The binder covers a patch of galactosyldiacylglycerol synthase, from Bacteria candidate phyla, that takes in two helical segments, a short strand and the loops between them. Leucines make much of this surface nonpolar, and glutamates lie around its edge. The binder is a 119-residue nanobody, numbered sequentially along its chain, as is the target. All structures and outcomes here are computed, with no binding measurement behind them.

Target sequence: MLRLYETATNQLCGTLSDRQYEILTEGLEEEDLEEAECTISADTIELLEDQGVEPDLLEILRTALGDKPEVTIRCERS

Starting binder sequence: QVQLVESGGGLVQAGGTLKLSCAASGSTSSIILEAWYRQAPGKQRELVASINIVLMLIYADSVKGRFTISKDNAENTLYLRMNSLKPEDTAVYYCKATTRVRGEYDDYWGQGTQVTVSS

Predicted starting complex, target first:
């Protein structure tokens, strides 16, 4: 399980299963990542939806984005 | 189908800066991963940097702190800003995009752009 924090506020935005985190890291080796951070905009969510990403994950990201133009989220393993 | 065109290569002195561009066209909404690779004469092609849909990043150890990968989704253009260039960075640099359509993965490569760093 991973906890998501908005980097600008350090507030908890939600949690991901290990499977959901693998979806976000797709194409990359998790151990090689520079940082466990992602940057999400409305366009990002549309691209993920077009790729068939599960609705539960899309809703977590929409909630984290809120009405902001973009959000950077730090992912921590627990 | 995706077409990739690199630009921005050239000759630069050691310590210099270059910015490479890779313009993508075609079915670009299917791209899930993009990368820069390079190949020096007599060497295997190696990963330089990679970026995915959510802007998670990987850099090769040899370029960390000197190179920056970025993506402009509105223009479908991938960038590589190369600072503090060294002669060992001399190579042909290639843009790569990986697509996924209905569970099928395909890789696309650009033609390459030459970067030459003189001492």
């Amino acid at each position: 399980m991973l906890r998501l924090y908005e980097t600008a506020t350090n507030q908890l935005c939600g949690t991901l299963s290990d499977r959901q985190y693998e979806i976000l890291t797709e194409g990359l080796e998790e151990e090689d990542l520079e940082e466990a951070e992602c940057t999400i905009s409305a366009d990002t969510i549309e691209l993920l939806e077009d790729q068939g990403v599960e609705p539960d994950l899309l809703e977590i990201l929409r909630t984290a984005l809120g009405d902001k133009p973009e959000v950077t989220i730090r992912c921590e393993r627990s | 189908q995706v077409q990739l065109v690199e630009s921005g290569g050239g000759l630069v002195q050691a310590g210099g800066t270059l910015k490479l561009s890779c313009a993508a066209s075609g079915s670009t909404s299917s791209i899930i991963l993009e990368a820069w690779y390079r190949q020096a004469p007599g060497k295997q092609r190696e990963l330089v940097a990679s970026i995915n849909i959510v802007l998670m990043l990987i850099y090769a150890d040899s370029v960390k702190g000197r190179f920056t990968i970025s993506k402009d989704n509105a223009e479908n253009t991938l960038y590589l800003r190369m600072n503090s260039l060294k002669p060992e960075d001399t190579a042909v640099y290639y843009c790569k995009a990986t697509t996924r359509v209905r569970g099928e993965y395909d890789d696309y490569w650009g033609q390459g752009t030459q970067v030459t760093v003189s001492s």

In the starting model, the binder's CDR2 lies across the nonpolar area formed by target L24, L28, C38, I40 and L48, and makes backbone hydrogen bonds along the way. CDR1 rests against target residues 26 to 28, CDR3 makes polar contacts with target E26 and Q51, and framework K64 forms a salt bridge with target E34. Every substitution is in the binder. Each candidate is made from and compared with the running best, which is initially the starting design.

The first candidate is I53V/V54Y/L55G/Y105R. In CDR2, I53 packs against target L48, V54 sits among target L24, C38, I40 and L48 while hydrogen-bonding to the T39 backbone, and L55 rests on T39. In CDR3, Y105 hydrogen-bonds to target E26. The candidate scores far below the running best and is set aside. The calculation finds no reliable placement for it, and the loss cannot be assigned among four simultaneous substitutions.

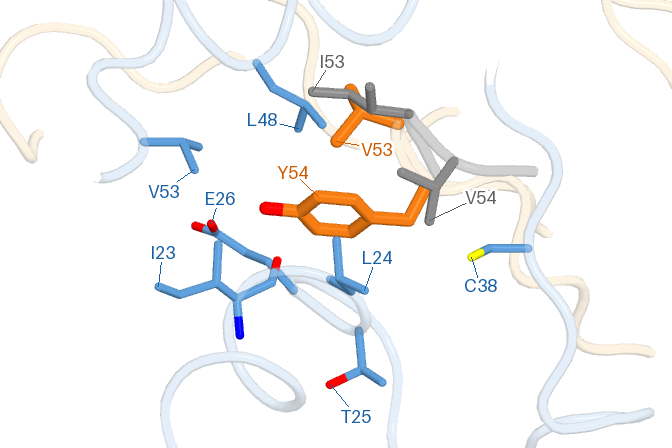
V54Y and I53V overlaid on the earlier pose near target L24, C38 and L48, with old side chains in gray, new ones in orange and target residues in blue. Only one of the repeated predictions is pictured each time, with dashes for its possible hydrogen bonds; some don't hold up in repeat predictions, and the text doesn't count them.

I53V is next tested alone, removing one carbon from the side chain that meets target L48. This is a poorer predicted binder and is not kept. The valine only grazes target L47, and target Q51 loses its packing with binder I32 and two hydrogen bonds with binder R100. A shorter side chain probably leaves the space beside the target helix underfilled, loosening the neighboring contacts as well.

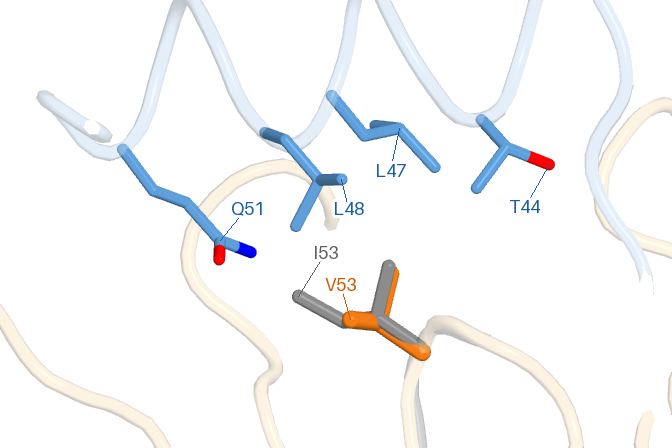
I53V with target T44, L47, L48 and Q51.

V54I adds one carbon to the valine enclosed by target L24, C38, I40 and L48. The calculation strongly disfavors it, so valine stays. No dependable bound model emerges. The site may be closely matched to valine, although there are no contacts from which to confirm this.

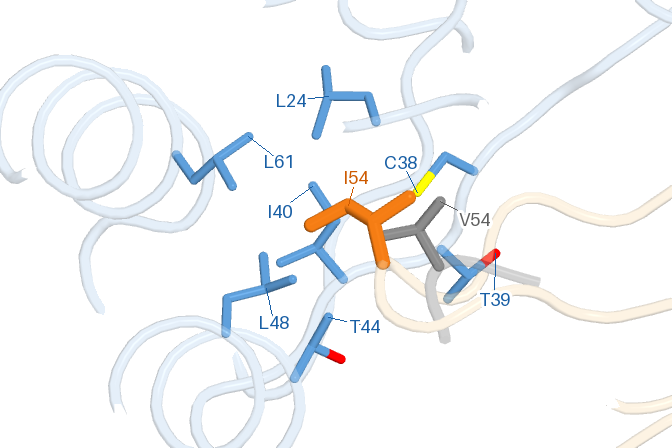
V54I among target L24, C38, T39, I40 and L48.

V54S puts a small hydroxyl-bearing side chain into the same nonpolar enclosure. It is far inferior by the score and is discarded. The binder again lacks a well-defined position. Serine would be expected to cover less hydrophobic surface and to bury a polar group among side chains poorly able to hydrogen-bond with it.

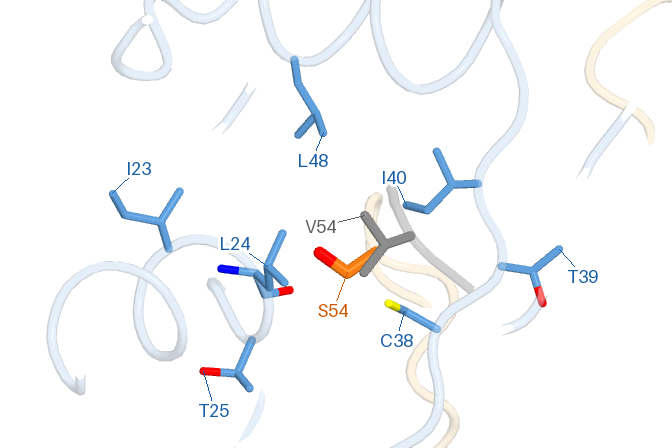
V54S overlaid on the earlier pose, with target L24, C38, I40 and L48.

L55A trims the CDR2 leucine that rests on target T39 to a methyl group. The substitution is predicted to stabilize the complex, and this candidate becomes the running best. Alanine makes only light contact with target E37 and T39. The contacts do not explain the gain, though a small residue may let this part of the loop settle more easily beside the target strand.

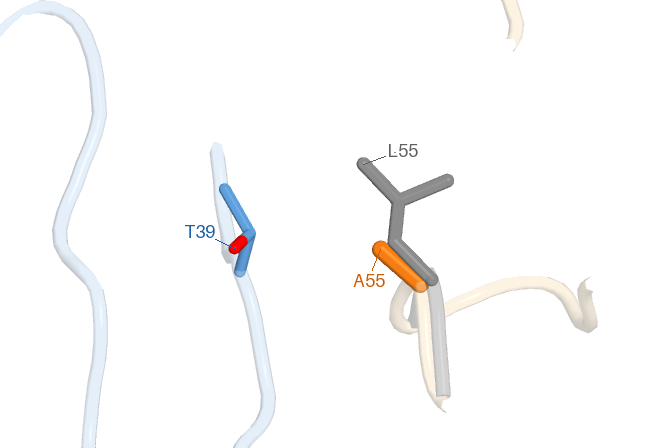
L55A beside target T39.

With A55 in place, Y59R replaces a tyrosine at the end of CDR2 that lies against target E34. The result scores well below the running best and is dropped. Although arginine could in principle pair with the glutamate, no trustworthy pose is obtained. A nearby opposite charge is evidently not enough, and the tyrosine may have a structural role that arginine cannot fill.

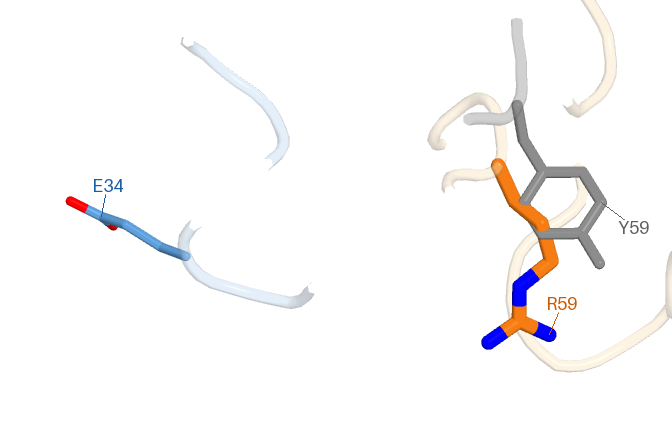
Y59R beside target E34.

L33M exchanges the CDR1 leucine that covers target G27 and L28 for an unbranched, more flexible residue. It is a much poorer predicted binder, and leucine is retained. Methionine keeps the contact with G27 but not with L28. CDR2 also rearranges: binder M56 leaves target Y21 and L33 and picks up L28 and A36, binder V54 gains target T44, and binder L57 loses its backbone hydrogen bond to target E34. The leucine's branched shape may therefore help hold the neighboring loop in position.

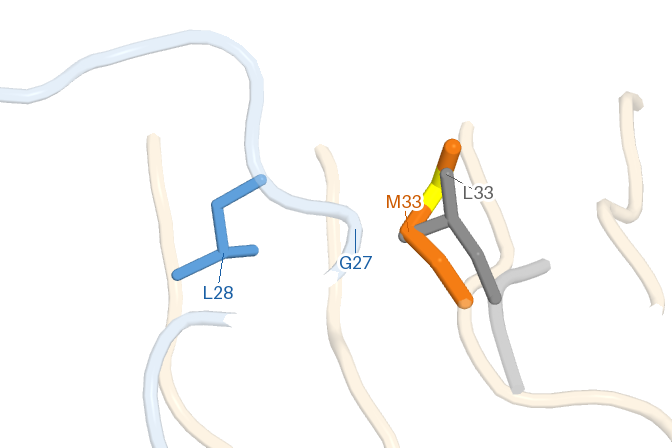
L33M with target G27 and L28.

Y59W places a larger aromatic ring where the tyrosine meets target E34. This is predicted to destabilize the complex severely and is not carried forward. The binder shifts on the target, and W59 forms a backbone hydrogen bond with target E37. Binder M56 gains target L28, but three packing contacts disappear: binder I32 with target Q51, I53 with L48, and V54 with C38. The new hydrogen bond apparently does not compensate for disturbing the nonpolar center.

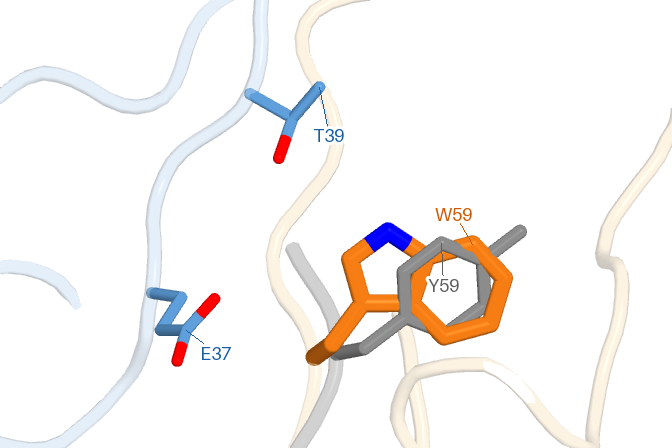
Y59W with target E37 and T39, with the old binder overlaid on the new pose.

The next candidate is S30R/S50V/I53L/L57K. Beforehand, S30 in CDR1 brushes target Q51, S50 in CDR2 brushes target L28, I53 packs against target L48, and L57 makes the backbone hydrogen bond to target E34. The combination is superior by the score, and all four substitutions enter the running best. V50 now packs against target L28, and L53 reaches both L47 and L48. R30 lies at the fringe near target D50 and Q51, while K57 has only glancing contact with target L28 and L33, in place of the hydrogen bond. Binder L33 no longer packs against target L28, nor binder Y59 against E34, so neither contact appears indispensable. Fuller nonpolar packing and added positive charge near an acidic target are both plausible contributors, but no single substitution can be credited.

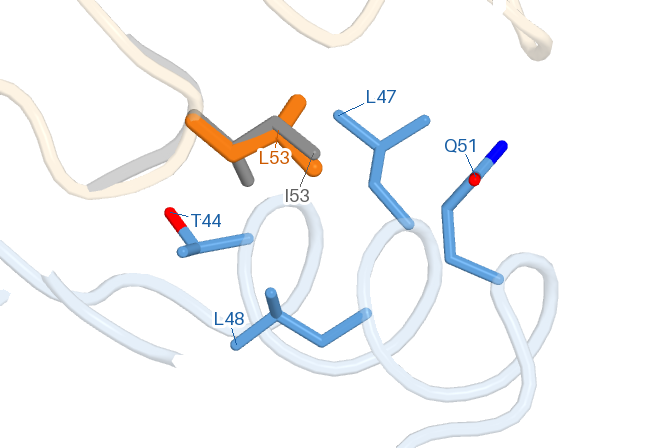
I53L with target T44, L47, L48 and Q51.

R100I alters the CDR3 arginine that forms a salt bridge with target E26 and hydrogen-bonds to Q51 through both backbone and side-chain interactions. The candidate falls far below the running best in score, so arginine remains. Isoleucine makes only marginal contact with Q51, and binder I32 also loses its packing there. A hydrocarbon side chain can supply neither the charge nor the hydrogen-bond donors, which probably accounts for the loss.

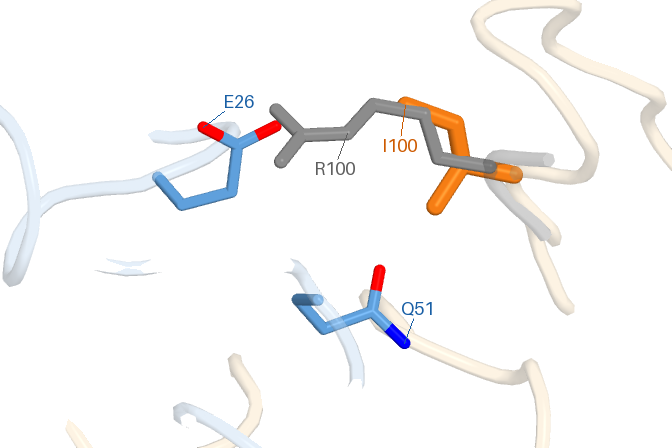
R100I with target E26 and Q51.

L53Y introduces an aromatic ring and a hydroxyl where leucine contacts target L47 and L48. The calculation favors it, and it becomes the running best. Tyrosine keeps both leucine contacts, adds packing against target E26, and hydrogen-bonds to the backbone of target I23. It seems to bridge the two helical segments, with the ring covering nonpolar surface and the polar tip finding a partner. This agrees with the earlier loss on shortening position 53 to valine.

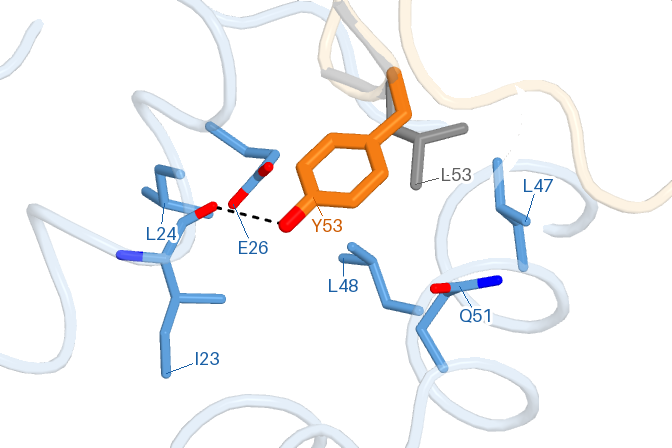
L53Y with target I23, E26, L47, L48 and Q51.

R100Q substitutes a neutral amide for the arginine that pairs with target E26 and both hydrogen-bonds to and packs against Q51. This candidate is markedly inferior by the score and is rejected. Its position on the target is unresolved. Glutamine can still form hydrogen bonds, so the result suggests that polarity is insufficient without arginine's charge or reach.

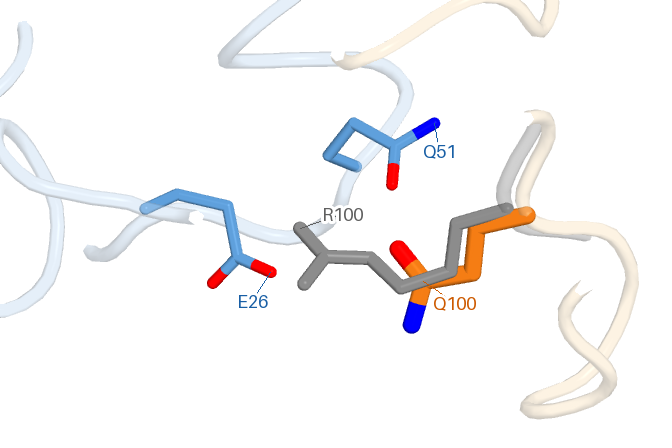
R100Q overlaid on the earlier pose, with target E26 and Q51.

Y105R, now on its own, replaces the CDR3 tyrosine that hydrogen-bonds to target E26. A large destabilization of the complex is predicted, and tyrosine is kept. The modelling does not settle on a bound arrangement. Target E26 already has binder R100 as a partner, and a second arginine may crowd or repel the first. Loss of the ring could also change the shape of CDR3.

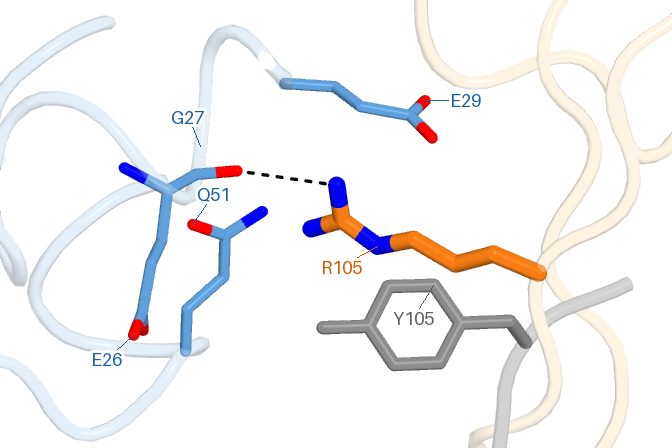
Y105R with target E26, G27, E29 and Q51.

R100D reverses the charge of the residue that links target E26 and Q51. It too is strongly disfavored by the calculation and goes no further. No credible pose results. Aspartate is short and would be expected to repel E26. Since nonpolar, neutral polar and acidic replacements all lose heavily, a long, positively charged side chain is the likely requirement.

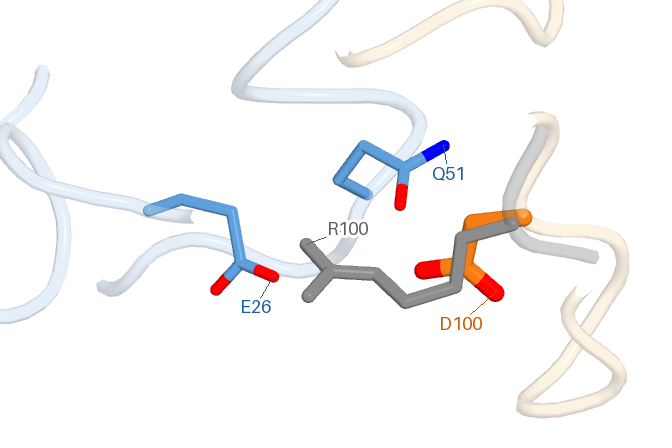
R100D overlaid on the earlier pose, with target E26 and Q51.

V50S/Y53S/V54Y/A55G changes four CDR2 residues. V50 contacts target L28, Y53 spans target I23, E26, L47 and L48, V54 occupies the site lined by target L24, C38, I40 and L48, and A55 now rests against target T39. The candidate is a far poorer predicted binder, leaving the running best unchanged. It cannot be placed with confidence. Three side chains shrink while a bulky ring is introduced at an enclosed position, and any of these changes could contribute.

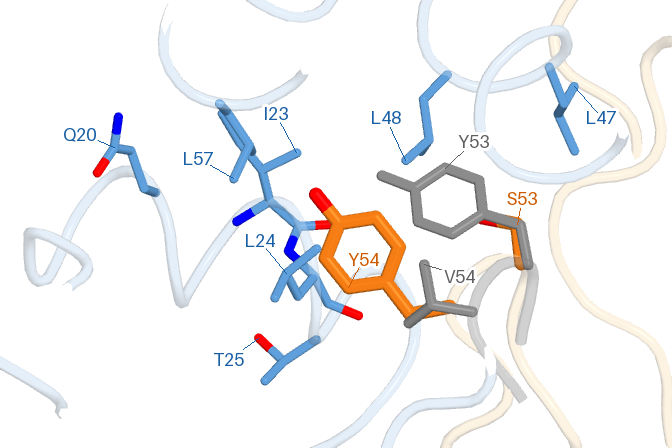
V54Y and Y53S overlaid on the earlier pose, with target I23, L24, L47 and L48.

I31V/L33I/V54I/I58R involves both CDR1 and CDR2. I31 skims target L47, binder L33 covers target G27, V54 fills its nonpolar site, and I58 packs against target L28, D32 and L33. The set scores far below the running best and is not adopted. V31 still skims L47, I33 contacts target E26 and G27, and I54 keeps the valine's contacts while adding target T44. R58 gives up all three of the isoleucine's partners for target E29, and binder M56 trades target Y21 and L33 for L28, much as it does with L33M. Lost packing around positions 56 and 58 is a plausible cause, though it is not isolated. Isoleucine does fit at position 54 in this model, so simple exclusion by size may not explain the result of V54I alone.

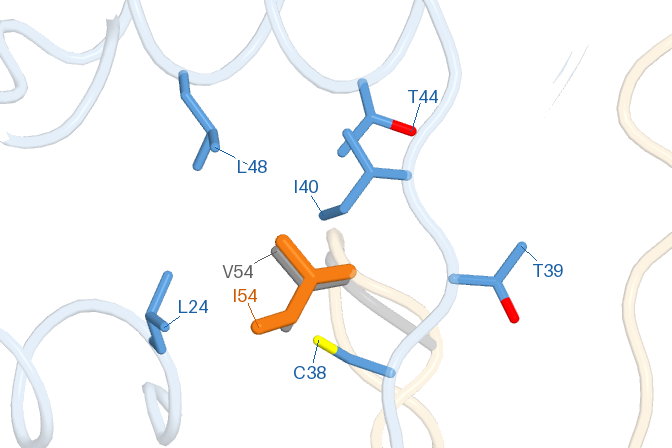
V54I with target L24, C38, I40, T44 and L48.

In R30S/V54Y/Y105R/D107G, the original residues are R30 at the margin near target D50 and Q51, V54 in the nonpolar center, Y105 bonded to target E26, and D107 in CDR3, which has no persistent target contact. The calculation heavily disfavors the candidate, and none of its substitutions is kept. There is no reliable structure to inspect. Y105R is very damaging alone and could suffice as an explanation. V54Y appears only in combinations, all of which score poorly, so its own effect remains uncertain.

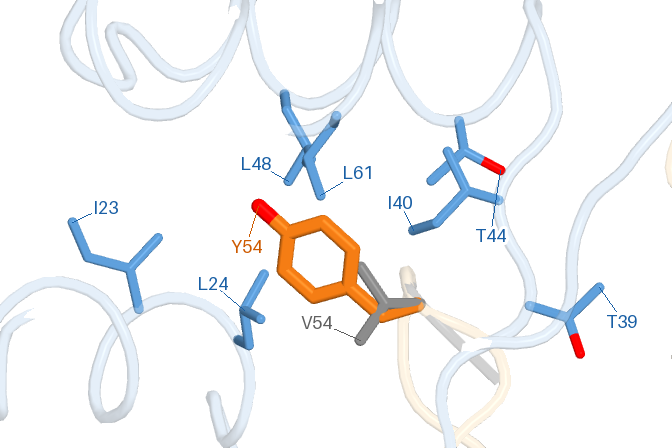
V54Y overlaid on the earlier pose, with target L24, T39, I40 and L48.

K57R exchanges one basic residue for another at a CDR2 position that only brushes target L28 and L33. The score is essentially unchanged, and the running best keeps its lysine. Arginine makes the same faint contacts, while binder R30 gains some packing against target D50. The side chain at position 57 probably lies largely outside the interface, where the two residues serve equally well.

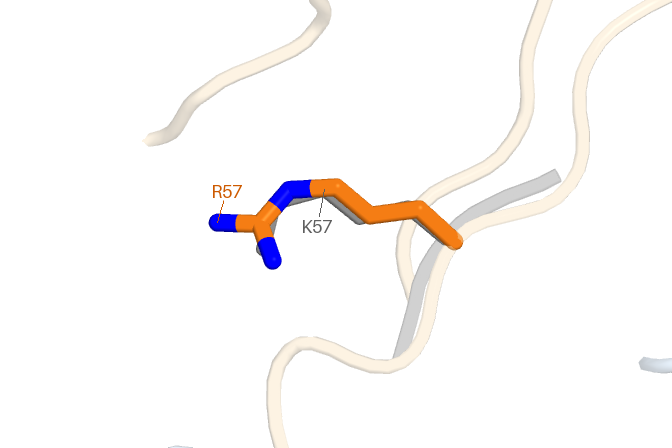
Close-up of K57R, with no target residue near enough to be drawn.

Y53E puts a carboxylate in place of the tyrosine that hydrogen-bonds to target I23 and packs against E26, L47 and L48. The substitution is predicted to destabilize the complex greatly, so tyrosine stays. No convincing bound pose is found. Glutamate would remove the ring's packing and set a negative charge beside two leucines and target E26, an arrangement likely to cost both desolvation and repulsion.

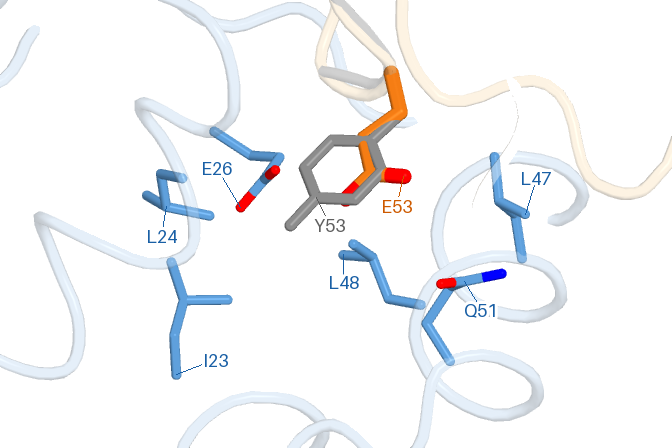
Y53E overlaid on the earlier pose, with target I23, E26, L47 and L48.

The best design overall is the one reached with L53Y, which differs from the start by S30R/S50V/I53Y/L55A/L57K. It scores far above the starting design, and its interface is predicted with confidence.

Final binder sequence: QVQLVESGGGLVQAGGTLKLSCAASGSTSRIILEAWYRQAPGKQRELVAVINYVAMKIYADSVKGRFTISKDNAENTLYLRMNSLKPEDTAVYYCKATTRVRGEYDDYWGQGTQVTVSS

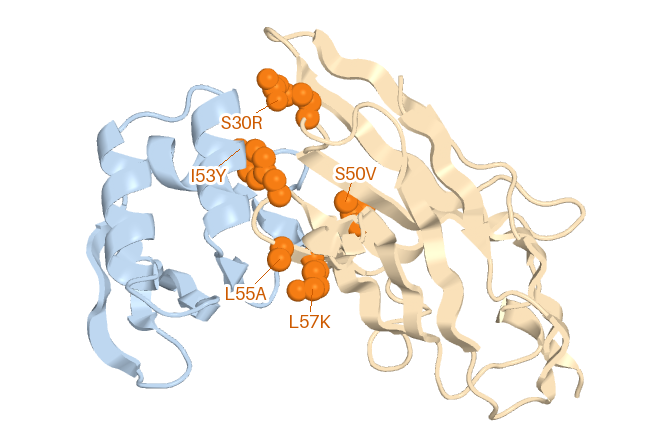
The final complex, with the target in pale blue, the binder in pale orange and side chains that differ from the start as orange spheres.

For this target, the predictions favor a closely fitted, mostly nonpolar CDR2. Position 54 does best with valine against target L24, C38, I40 and L48, with its backbone bonded to T39. Position 53 favors tyrosine, which covers target L47 and L48 and reaches the I23 backbone, and position 55 prefers alanine to leucine. Binder M56 and I58 extend the packing toward target Y21, L28 and L33, and N52 hydrogen-bonds to the target backbone at L24 and E26, although none of these three is tested alone. Valine at position 50 and basic residues at 30 and 57 are supported as part of a combination. At the polar edge, the calculations favor R100 and Y105 around target E26, with R100 also holding Q51, and they favor keeping binder L33 and Y59.

The changes to avoid, by prediction, are a shorter or acidic residue at 53, serine or even isoleucine at 54, methionine at 33, tryptophan at 59, and loss of the arginine at 100. Despite the acidic surface, arginine at 59 or 105 is strongly disfavored, so positive charge is expected to help only where it fits without displacing a useful side chain.